Design review of a minibinder against a putative NAD-dependent epimerase/dehydratase

The binder covered an exposed β-strand, the helices flanking it and some nearby loops on a putative NAD-dependent epimerase/dehydratase from Magnetofaba australis. All structures and binding outcomes here were computed, and none was measured.

Target sequence: MAINVQGVQQALTACARQDATLIFISTSGVYAPLDVHALREDDPIEPPRAYGESKYIGERLCRAWWTEQSVPVKILRLFNVYGAYQSADLLPGYVLQQAVSGEPIALKTPQAQRDFLHADDAARAILSACAQSWEGFDLFNVGEGVSRSVAEFVETLERVMGRALPQERQPADDANEQDEVSQFRADITRIHNALGWSPSLDLEAGLRRTLQQMGVETVEESEEAD

Starting binder, 85 residues: GMKIFLKPDPNASKLIKSIVKFIIENAEDYLSKLKKPPKIQIYLELEDSDDDDDDDFSFATIVIDTDGDSDPSDYFDDDDVIEIN

This is the structural model for those sequences.
Amino acid sequence: MAINVQGVQQALTACARQDATLIFISTSGVYAPLDVHALREDDPIEPPRAYGESKYIGERLCRAWWTEQSVPVKILRLFNVYGAYQSADLLPGYVLQQAVSGEPIALKTPQAQRDFLHADDAARAILSACAQSWEGFDLFNVGEGVSRSVAEFVETLERVMGRALPQERQPADDANEQDEVSQFRADITRIHNALGWSPSLDLEAGLRRTLQQMGVETVEESEEAD
Amino acid sequence: GMKIFLKPDPNASKLIKSIVKFIIENAEDYLSKLKKPPKIQIYLELEDSDDDDDDDFSFATIVIDTDGDSDPSDYFDDDDVIEIN
Repeated sequence: MAINVQGVQQALTACARQDATLIFISTSGVYAPLDVHALREDDPIEPPRAYGESKYIGERLCRAWWTEQSVPVKILRLFNVYGAYQSADLLPGYVLQQAVSGEPIALKTPQAQRDFLHADDAARAILSACAQSWEGFDLFNVGEGVSRSVAEFVETLERVMGRALPQERQPADDANEQDEVSQFRADITRIHNALGWSPSLDLEAGLRRTLQQMGVETVEESEEAD
Repeated sequence: GMKIFLKPDPNASKLIKSIVKFIIENAEDYLSKLKKPPKIQIYLELEDSDDDDDDDFSFATIVIDTDGDSDPSDYFDDDDVIEIN
């Protein structure tokens, strides 16, 4: 936690000295766990985990340097990034690892909702932020803008791979409560209006891209309807 | 021309490297026609690190200088910066 804050401070210092703009990558993990359909950038902040806490501290540093030193900053709150090289410690990386190895996929909360953002679209958002609006302080959600369950992620992967994937269901950590997670999608209106950015990859296209980048065979779309 | 400096974390995740590669490969297309482009620092840190290090983060810093008049020492204190073009 403290290490990440120091790195952000160093980057801001360099930007101030060089009259440069900072693009700071934050996370949807800063938001309070609300039962809402779409998260907006002005929604309450209450990070439930250390990663989100660290990022929110970084955001506050960015705002202080803008306020006190006029360092221009754009903050991009990325939703749940997935891609060809994601760690198996994170859900999408785990699912992809198991799918490729043939080992069973064990899901704790298959109904949980997430907004899954492909890494190539995240990179496009970063480049769009570099390309415009270099003065001031901006804060944008970056996501697909669609809530999808963890089960839907696996089912979409099955369709792209053209085969069923072995699965085992695990009990939820809190067996006393139904973890019917509310929709947790990004409202991407702000980034779209400000930067002209929108996602280019829905989940199926993103998973196809991911597998192709990993060198894994996918089912061809030889017919328009199929 | 445009200069790009990359300060890699030796422990940077492959996902970070993938995003960095995309940015490097496409920066000219996005930035080459700007009238007054700024100097830009991208602080890219994602939750995507090995458990064994008790390090939940992986990162890279990218500097894009469209005027090409920067030096790596303007942004970084050490010598392991990679200059691209």

The binder's second strand paired with target Thr21 to Ile25, while its first helix lay along the largely nonpolar target face from Ala119 to Ala131. An acidic binder loop followed the strand, near target Arg49 and Asp89. Each design was made from, and compared with, the parent, meaning the best design up to that point. Changes were carried forward only where stated.

The first design combined Y30F, K39R, L44K and E45Q, and the modelled interaction got much weaker. No reliable placement emerged, so the new contacts were unknown. Binder Leu44 had rested on target Ile25, and binder Glu45 had formed a salt bridge with target Lys55. Putting a charge beside that nonpolar isoleucine was a plausible cause, though not an isolated one.

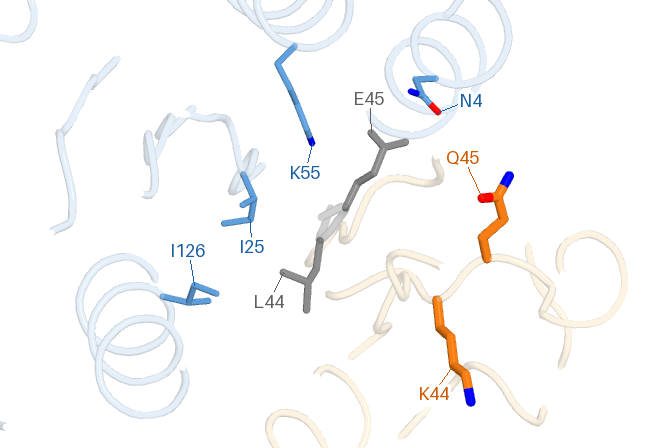
E45Q and L44K, overlaid on the parent's pose near target Ile25 and Lys55, with old side chains gray, new ones orange and target residues blue. In every panel, a dashed line is a polar contact in that particular model; the description keeps to bonds found in a majority of the models.

L31D, L44M, D48Y and D74Q were together predicted to be deleterious. Aspartate at binder helix position 31 lost leucine's contact with target Cys130 and Ala131, while binder Met44 still met target Ile25. The lost nonpolar packing may have outweighed new hydrogen bonds from binder Tyr48 and Gln74 to target Ser87 and Gln18, respectively.

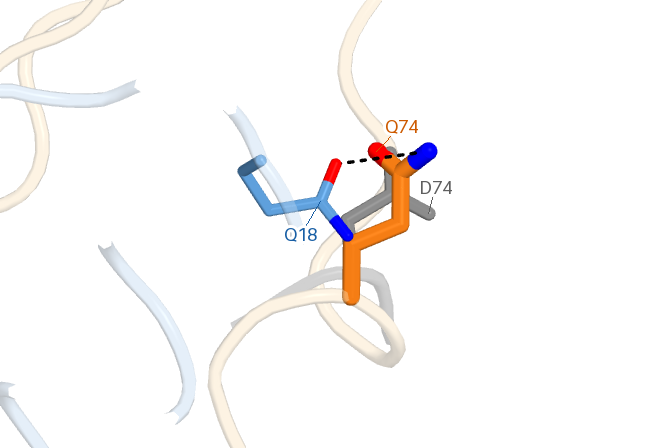
D74Q beside target Gln18.

Q41L with E45D, both in the pairing strand, was predicted to be neutral. Binder Leu41 gave up a hydrogen bond to target Ala11 but kept the packing and backbone pairing. Binder Asp45 retained the salt bridge to target Lys55 without bonding to target Asn4. The lost hydrogen bonds appeared dispensable.

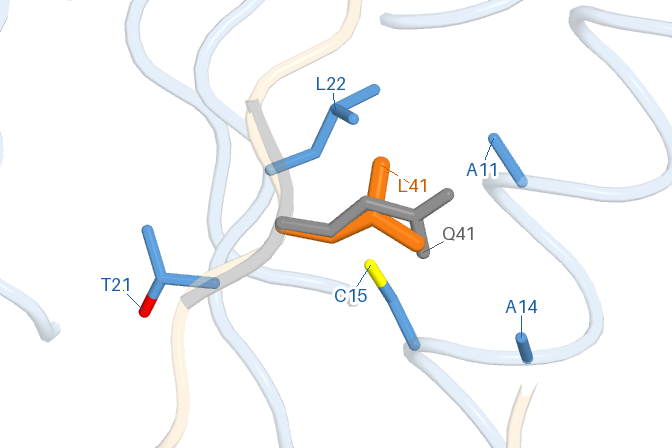
Q41L among target Ala11, Cys15 and Leu22.

With F57L and Y75P, the modelled interaction got weaker. Binder Phe57, in the third strand, had packed against target Tyr51, and binder loop residue Tyr75 against target Gln18. Neither smaller replacement kept that contact. Binder Asp74 also left target Gln18, suggesting that proline reshaped the loop.

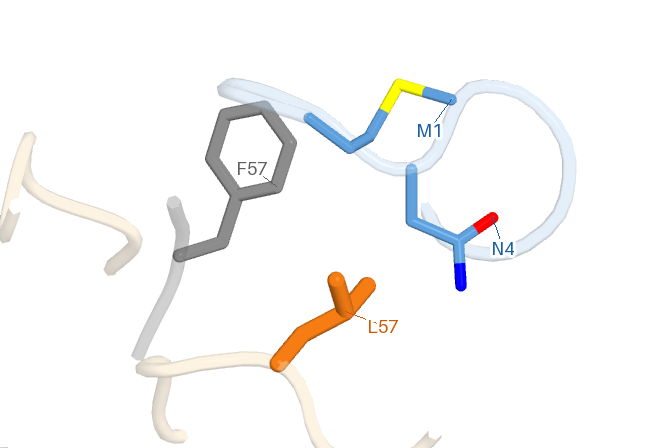
F57L near target Met1 and Asn4, with the parent overlaid on the new pose.

L15I, F22Y, I40F and Y75V left the modelled interaction about the same. In the binder helix, Ile15 stayed against target Gly83 and Tyr22 kept phenylalanine's partners. Binder Phe40 exchanged target Ile23 for Thr21 and Trp134, while binder Val75 met target Gln18 through a backbone hydrogen bond. Gains and losses may have balanced.

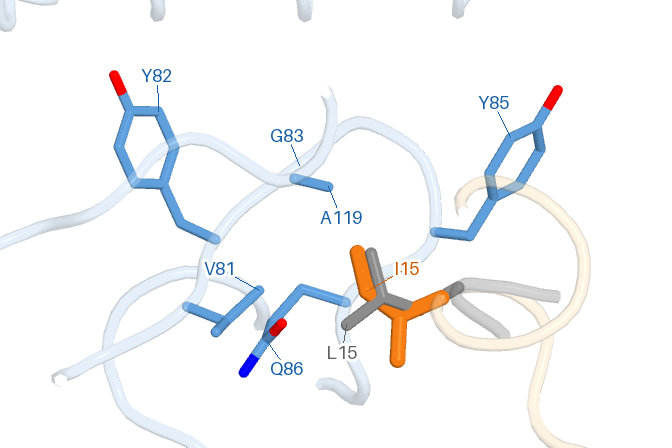
L15I near target Gly83, Tyr85 and Ala119.

The prediction for K14I with Y43L was neutral. Binder Ile14 lay against target Tyr85 as lysine had. Binder Leu43 preserved the strand pairing and contact with target Val8 and Phe24, so this nonpolar patch did not seem to require an aromatic ring.

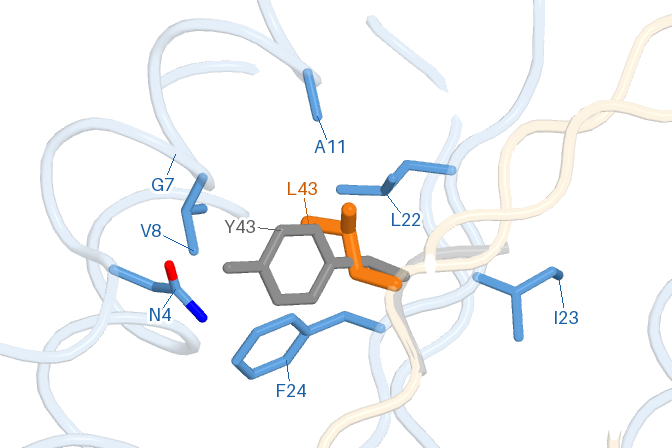
Y43L among target Val8, Ala11, Leu22 and Phe24.

S18Y and D51F made little difference to the modelled interaction. Neither original residue had a steady contact. Tyr18 reached from the binder helix to hydrogen-bond with target Asp120 and Gln213, while binder Phe51 only grazed the surface. The added contacts did not explain the unchanged outcome.

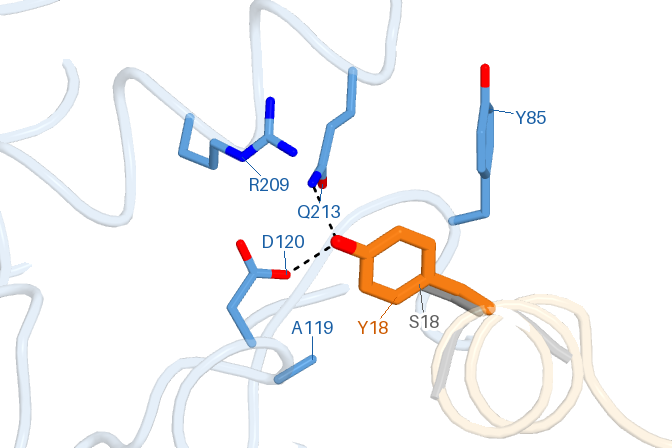
S18Y near target Ala119, Asp120 and Gln213.

K14Q, L15P, Y43S and L44Q were predicted to be strongly deleterious, and the binder could not be placed with confidence. Its Leu15 had touched target Gly83 and Gln86, and its Tyr43 and Leu44 had covered target Phe24 and Ile25. Proline may have disturbed the helix while the polar replacements stripped packing from the strand.

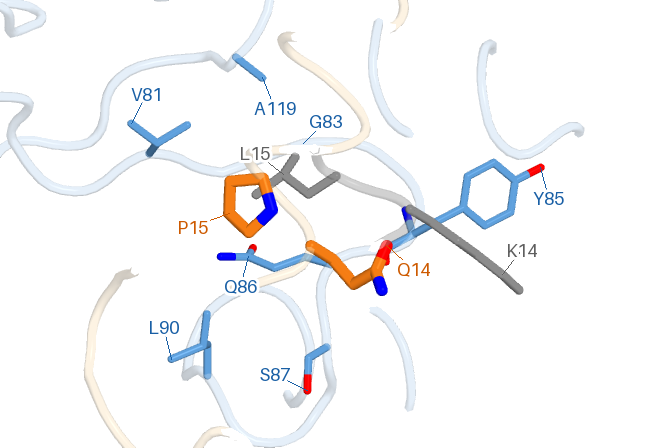
L15P and K14Q near target Gly83, Tyr85 and Gln86.

With the loop changes P38V and Y75F, the modelled interaction got stronger, and this design became the parent. Binder Val38 lost proline's contact with target Trp134. Binder Phe75 kept target Gln18 and added target Ala14 and Ala20. Removing the hydroxyl may have suited the ring to those small nonpolar residues, although neither change was tested alone.

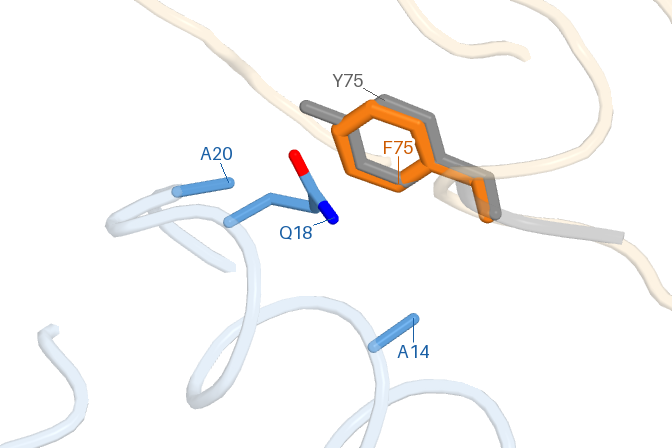
Y75F beside target Ala14, Gln18 and Ala20.

N26W, L34Q, L44V and F75S made the modelled interaction much weaker. Binder Ser75 replaced the ring's packing with a hydrogen bond to target Gln18. Binder Val44 still touched target Ile25, but neighbouring Tyr43 lost its backbone bond to that residue. These losses probably mattered more than binder Trp26, which remained peripheral, or binder Gln34, which added a bond to target Ala131.

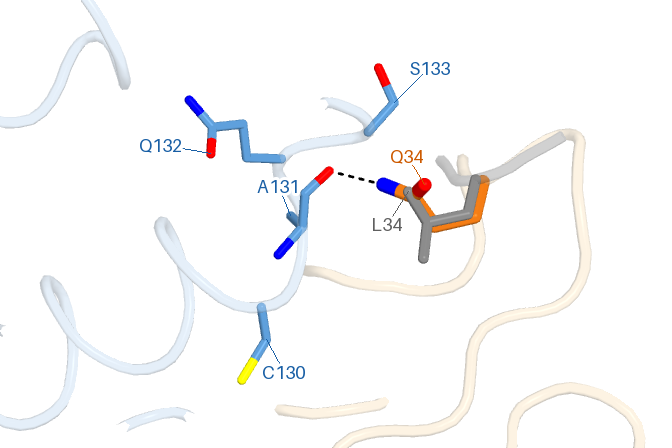
L34Q near target Cys130 and Ala131.

D48I and F57K were predicted to be neutral. Binder Ile48 gained a backbone hydrogen bond to target Ser87, and binder Lys57 kept contact with target Tyr51, though not Asn4. Lysine's long carbon chain may have stood in for the ring where leucine had not.

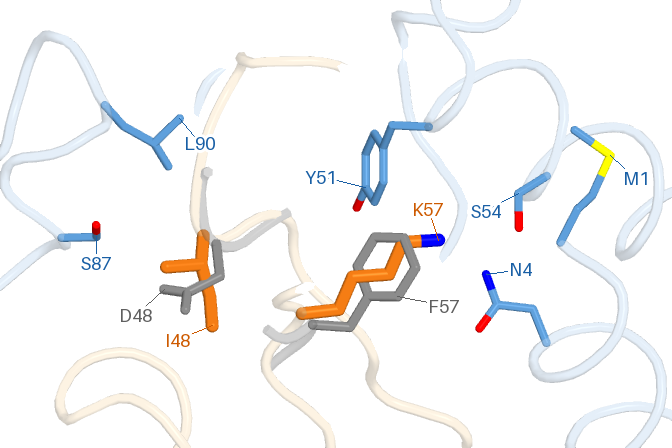
F57K and D48I near target Tyr51, Ser87 and Leu90.

The modelled interaction held steady with F22M and D74E. Binder Met22 lost target Leu127 but still covered Asp120, Ala123 and Arg124 on the same helix, and binder Glu74 stayed against target Gln18. A flexible nonpolar side chain seemed sufficient at position 22.

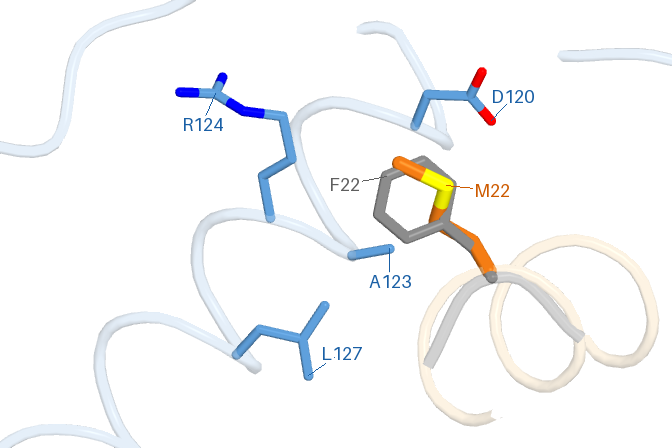
F22M facing target Asp120, Ala123, Arg124 and Leu127.

Y30V with S49K also gave a neutral prediction. The smaller binder Val30 kept target Leu127 but lost Ser128. In the binder loop, Lys49 settled against target Asp89 but also approached target Arg49, so attraction and repulsion may have cancelled.

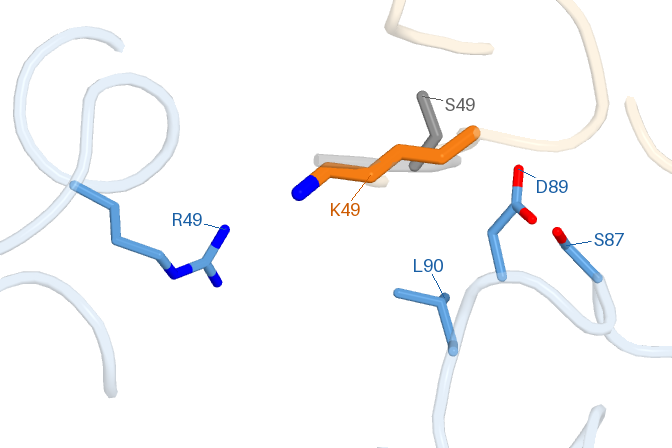
S49K near target Arg49 and Asp89.

N26W, L34I, Q41M and D74E were jointly predicted to be neutral. Binder Met41 packed as glutamine had, binder Ile34 added target Trp134, and binder Phe75 lost target Ala20. Binder Trp26 again only brushed the target, and its tolerance here suggested that it had not driven the earlier large loss.

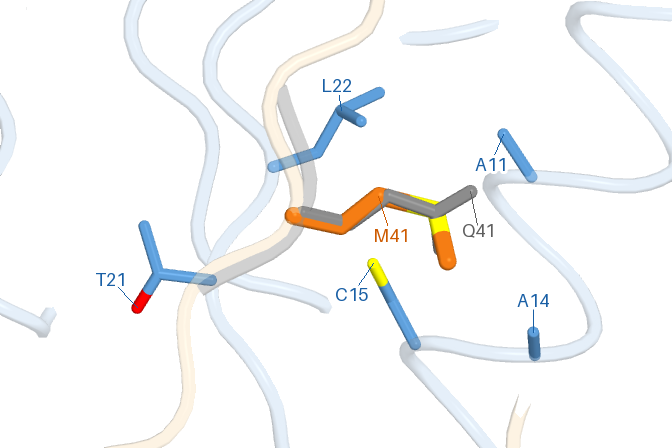
Q41M among target Ala11, Cys15 and Leu22.

K14E, Q41L, E45P and E47P left the modelled interaction essentially unchanged. The binder prolines removed salt bridges to target Lys55 and Arg49 but lay against target Lys55 and Tyr51. Either those bridges contributed little, or new hydrogen bonds from binder Asp50 to target Asp89 and Leu91 compensated.

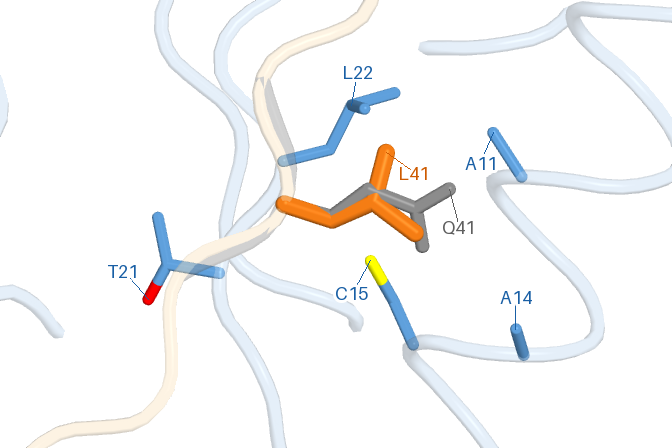
Q41L near target Ala11, Cys15 and Thr21.

K39E with E47N was predicted to be deleterious. The binder shifted, with its Glu39 touching target Ala11 and Leu22 where lysine had touched Ala20. Binder Asn47 left target Arg49 and Tyr51 for Asp89. Since losing the Arg49 bridge had just been tolerated, the displacement was the likelier cause.

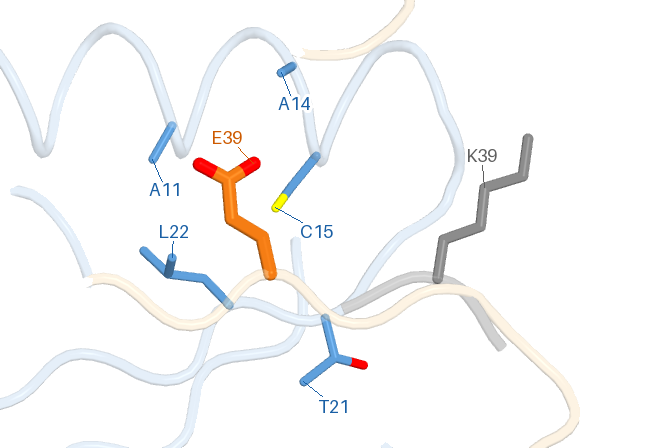
K39E near target Ala11, Thr21 and Leu22, with the parent overlaid on the new pose.

K14E, E45L, L46M and D50E were predicted to be beneficial, and all were carried into the new parent. Binder Leu45 traded the target Lys55 salt bridge for packing against target Asn4. Binder Met46 reached target Val81, whereas leucine had only skimmed the surface, and binder Glu50 newly engaged target Arg49 and Leu90. Binder Glu14 stayed on target Tyr85. Closer packing around the strand's end may have explained the gain, but no single change could be credited.

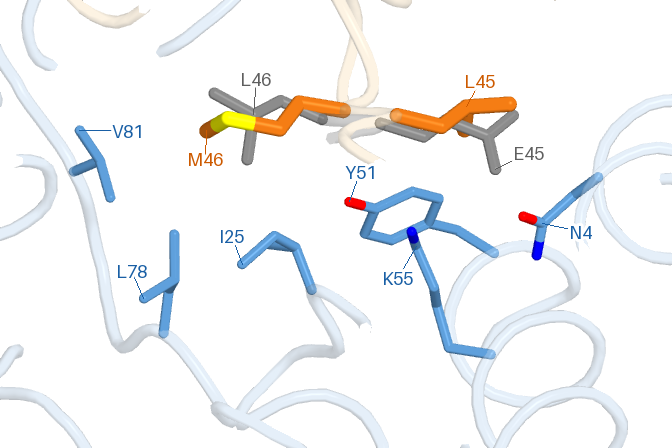
E45L and L46M near target Asn4, Lys55 and Val81.

Q41L with E47A was predicted to be neutral. Binder Leu41 maintained the strand pairing. Binder Ala47 lost the salt bridge to target Arg49 but kept its packing and backbone bond with target Tyr51, again suggesting that the charge was optional.

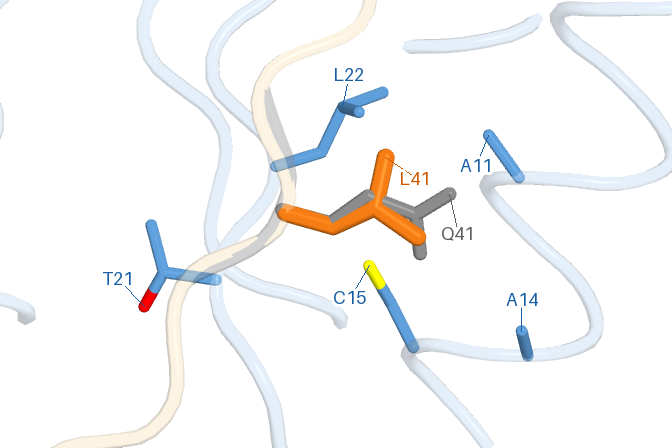
Q41L beside target Ala11 and Cys15.

The best design overall in these predictions carried K14E, P38V, E45L, L46M, D50E and Y75F: GMKIFLKPDPNASELIKSIVKFIIENAEDYLSKLKKPVKIQIYLLMEDSEDDDDDDFSFATIVIDTDGDSDPSDFFDDDDVIEIN

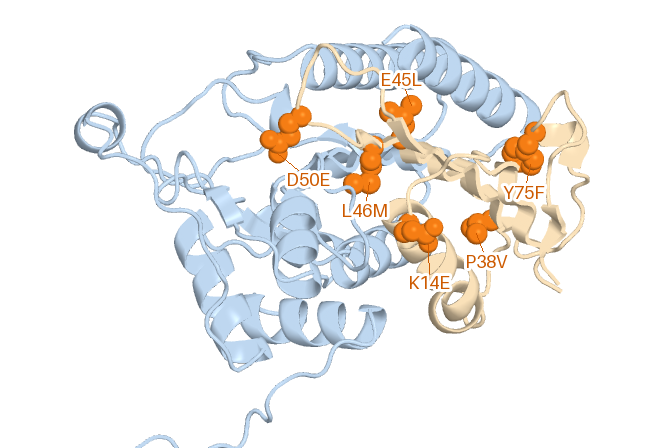
The final complex, with the target pale blue, the binder pale orange and side chains that differ from the start as orange spheres.

The predictions favored a binder strand paired with target Thr21 to Ile25, with nonpolar side chains at binder positions 40, 42 and 44 and tyrosine or leucine at 43. Beside it, they favored a hydrophobic helix face at binder positions 15, 19, 22, 23 and 31. The predicted gains came in designs that placed binder Phe75 by target Gln18 and Ala20, and binder Leu45, Met46 and Glu50 around the strand's end. Binder positions 14 and 41 accepted varied side chains, and salt bridges from 45 and 47 appeared unnecessary.

The predictions disfavored every design that replaced binder Leu44, although other changes always accompanied it. With the same caveat, they argued against giving the binder aspartate at 31, proline at 15, serine at 43, proline or serine at 75, or changes that displaced the paired strand.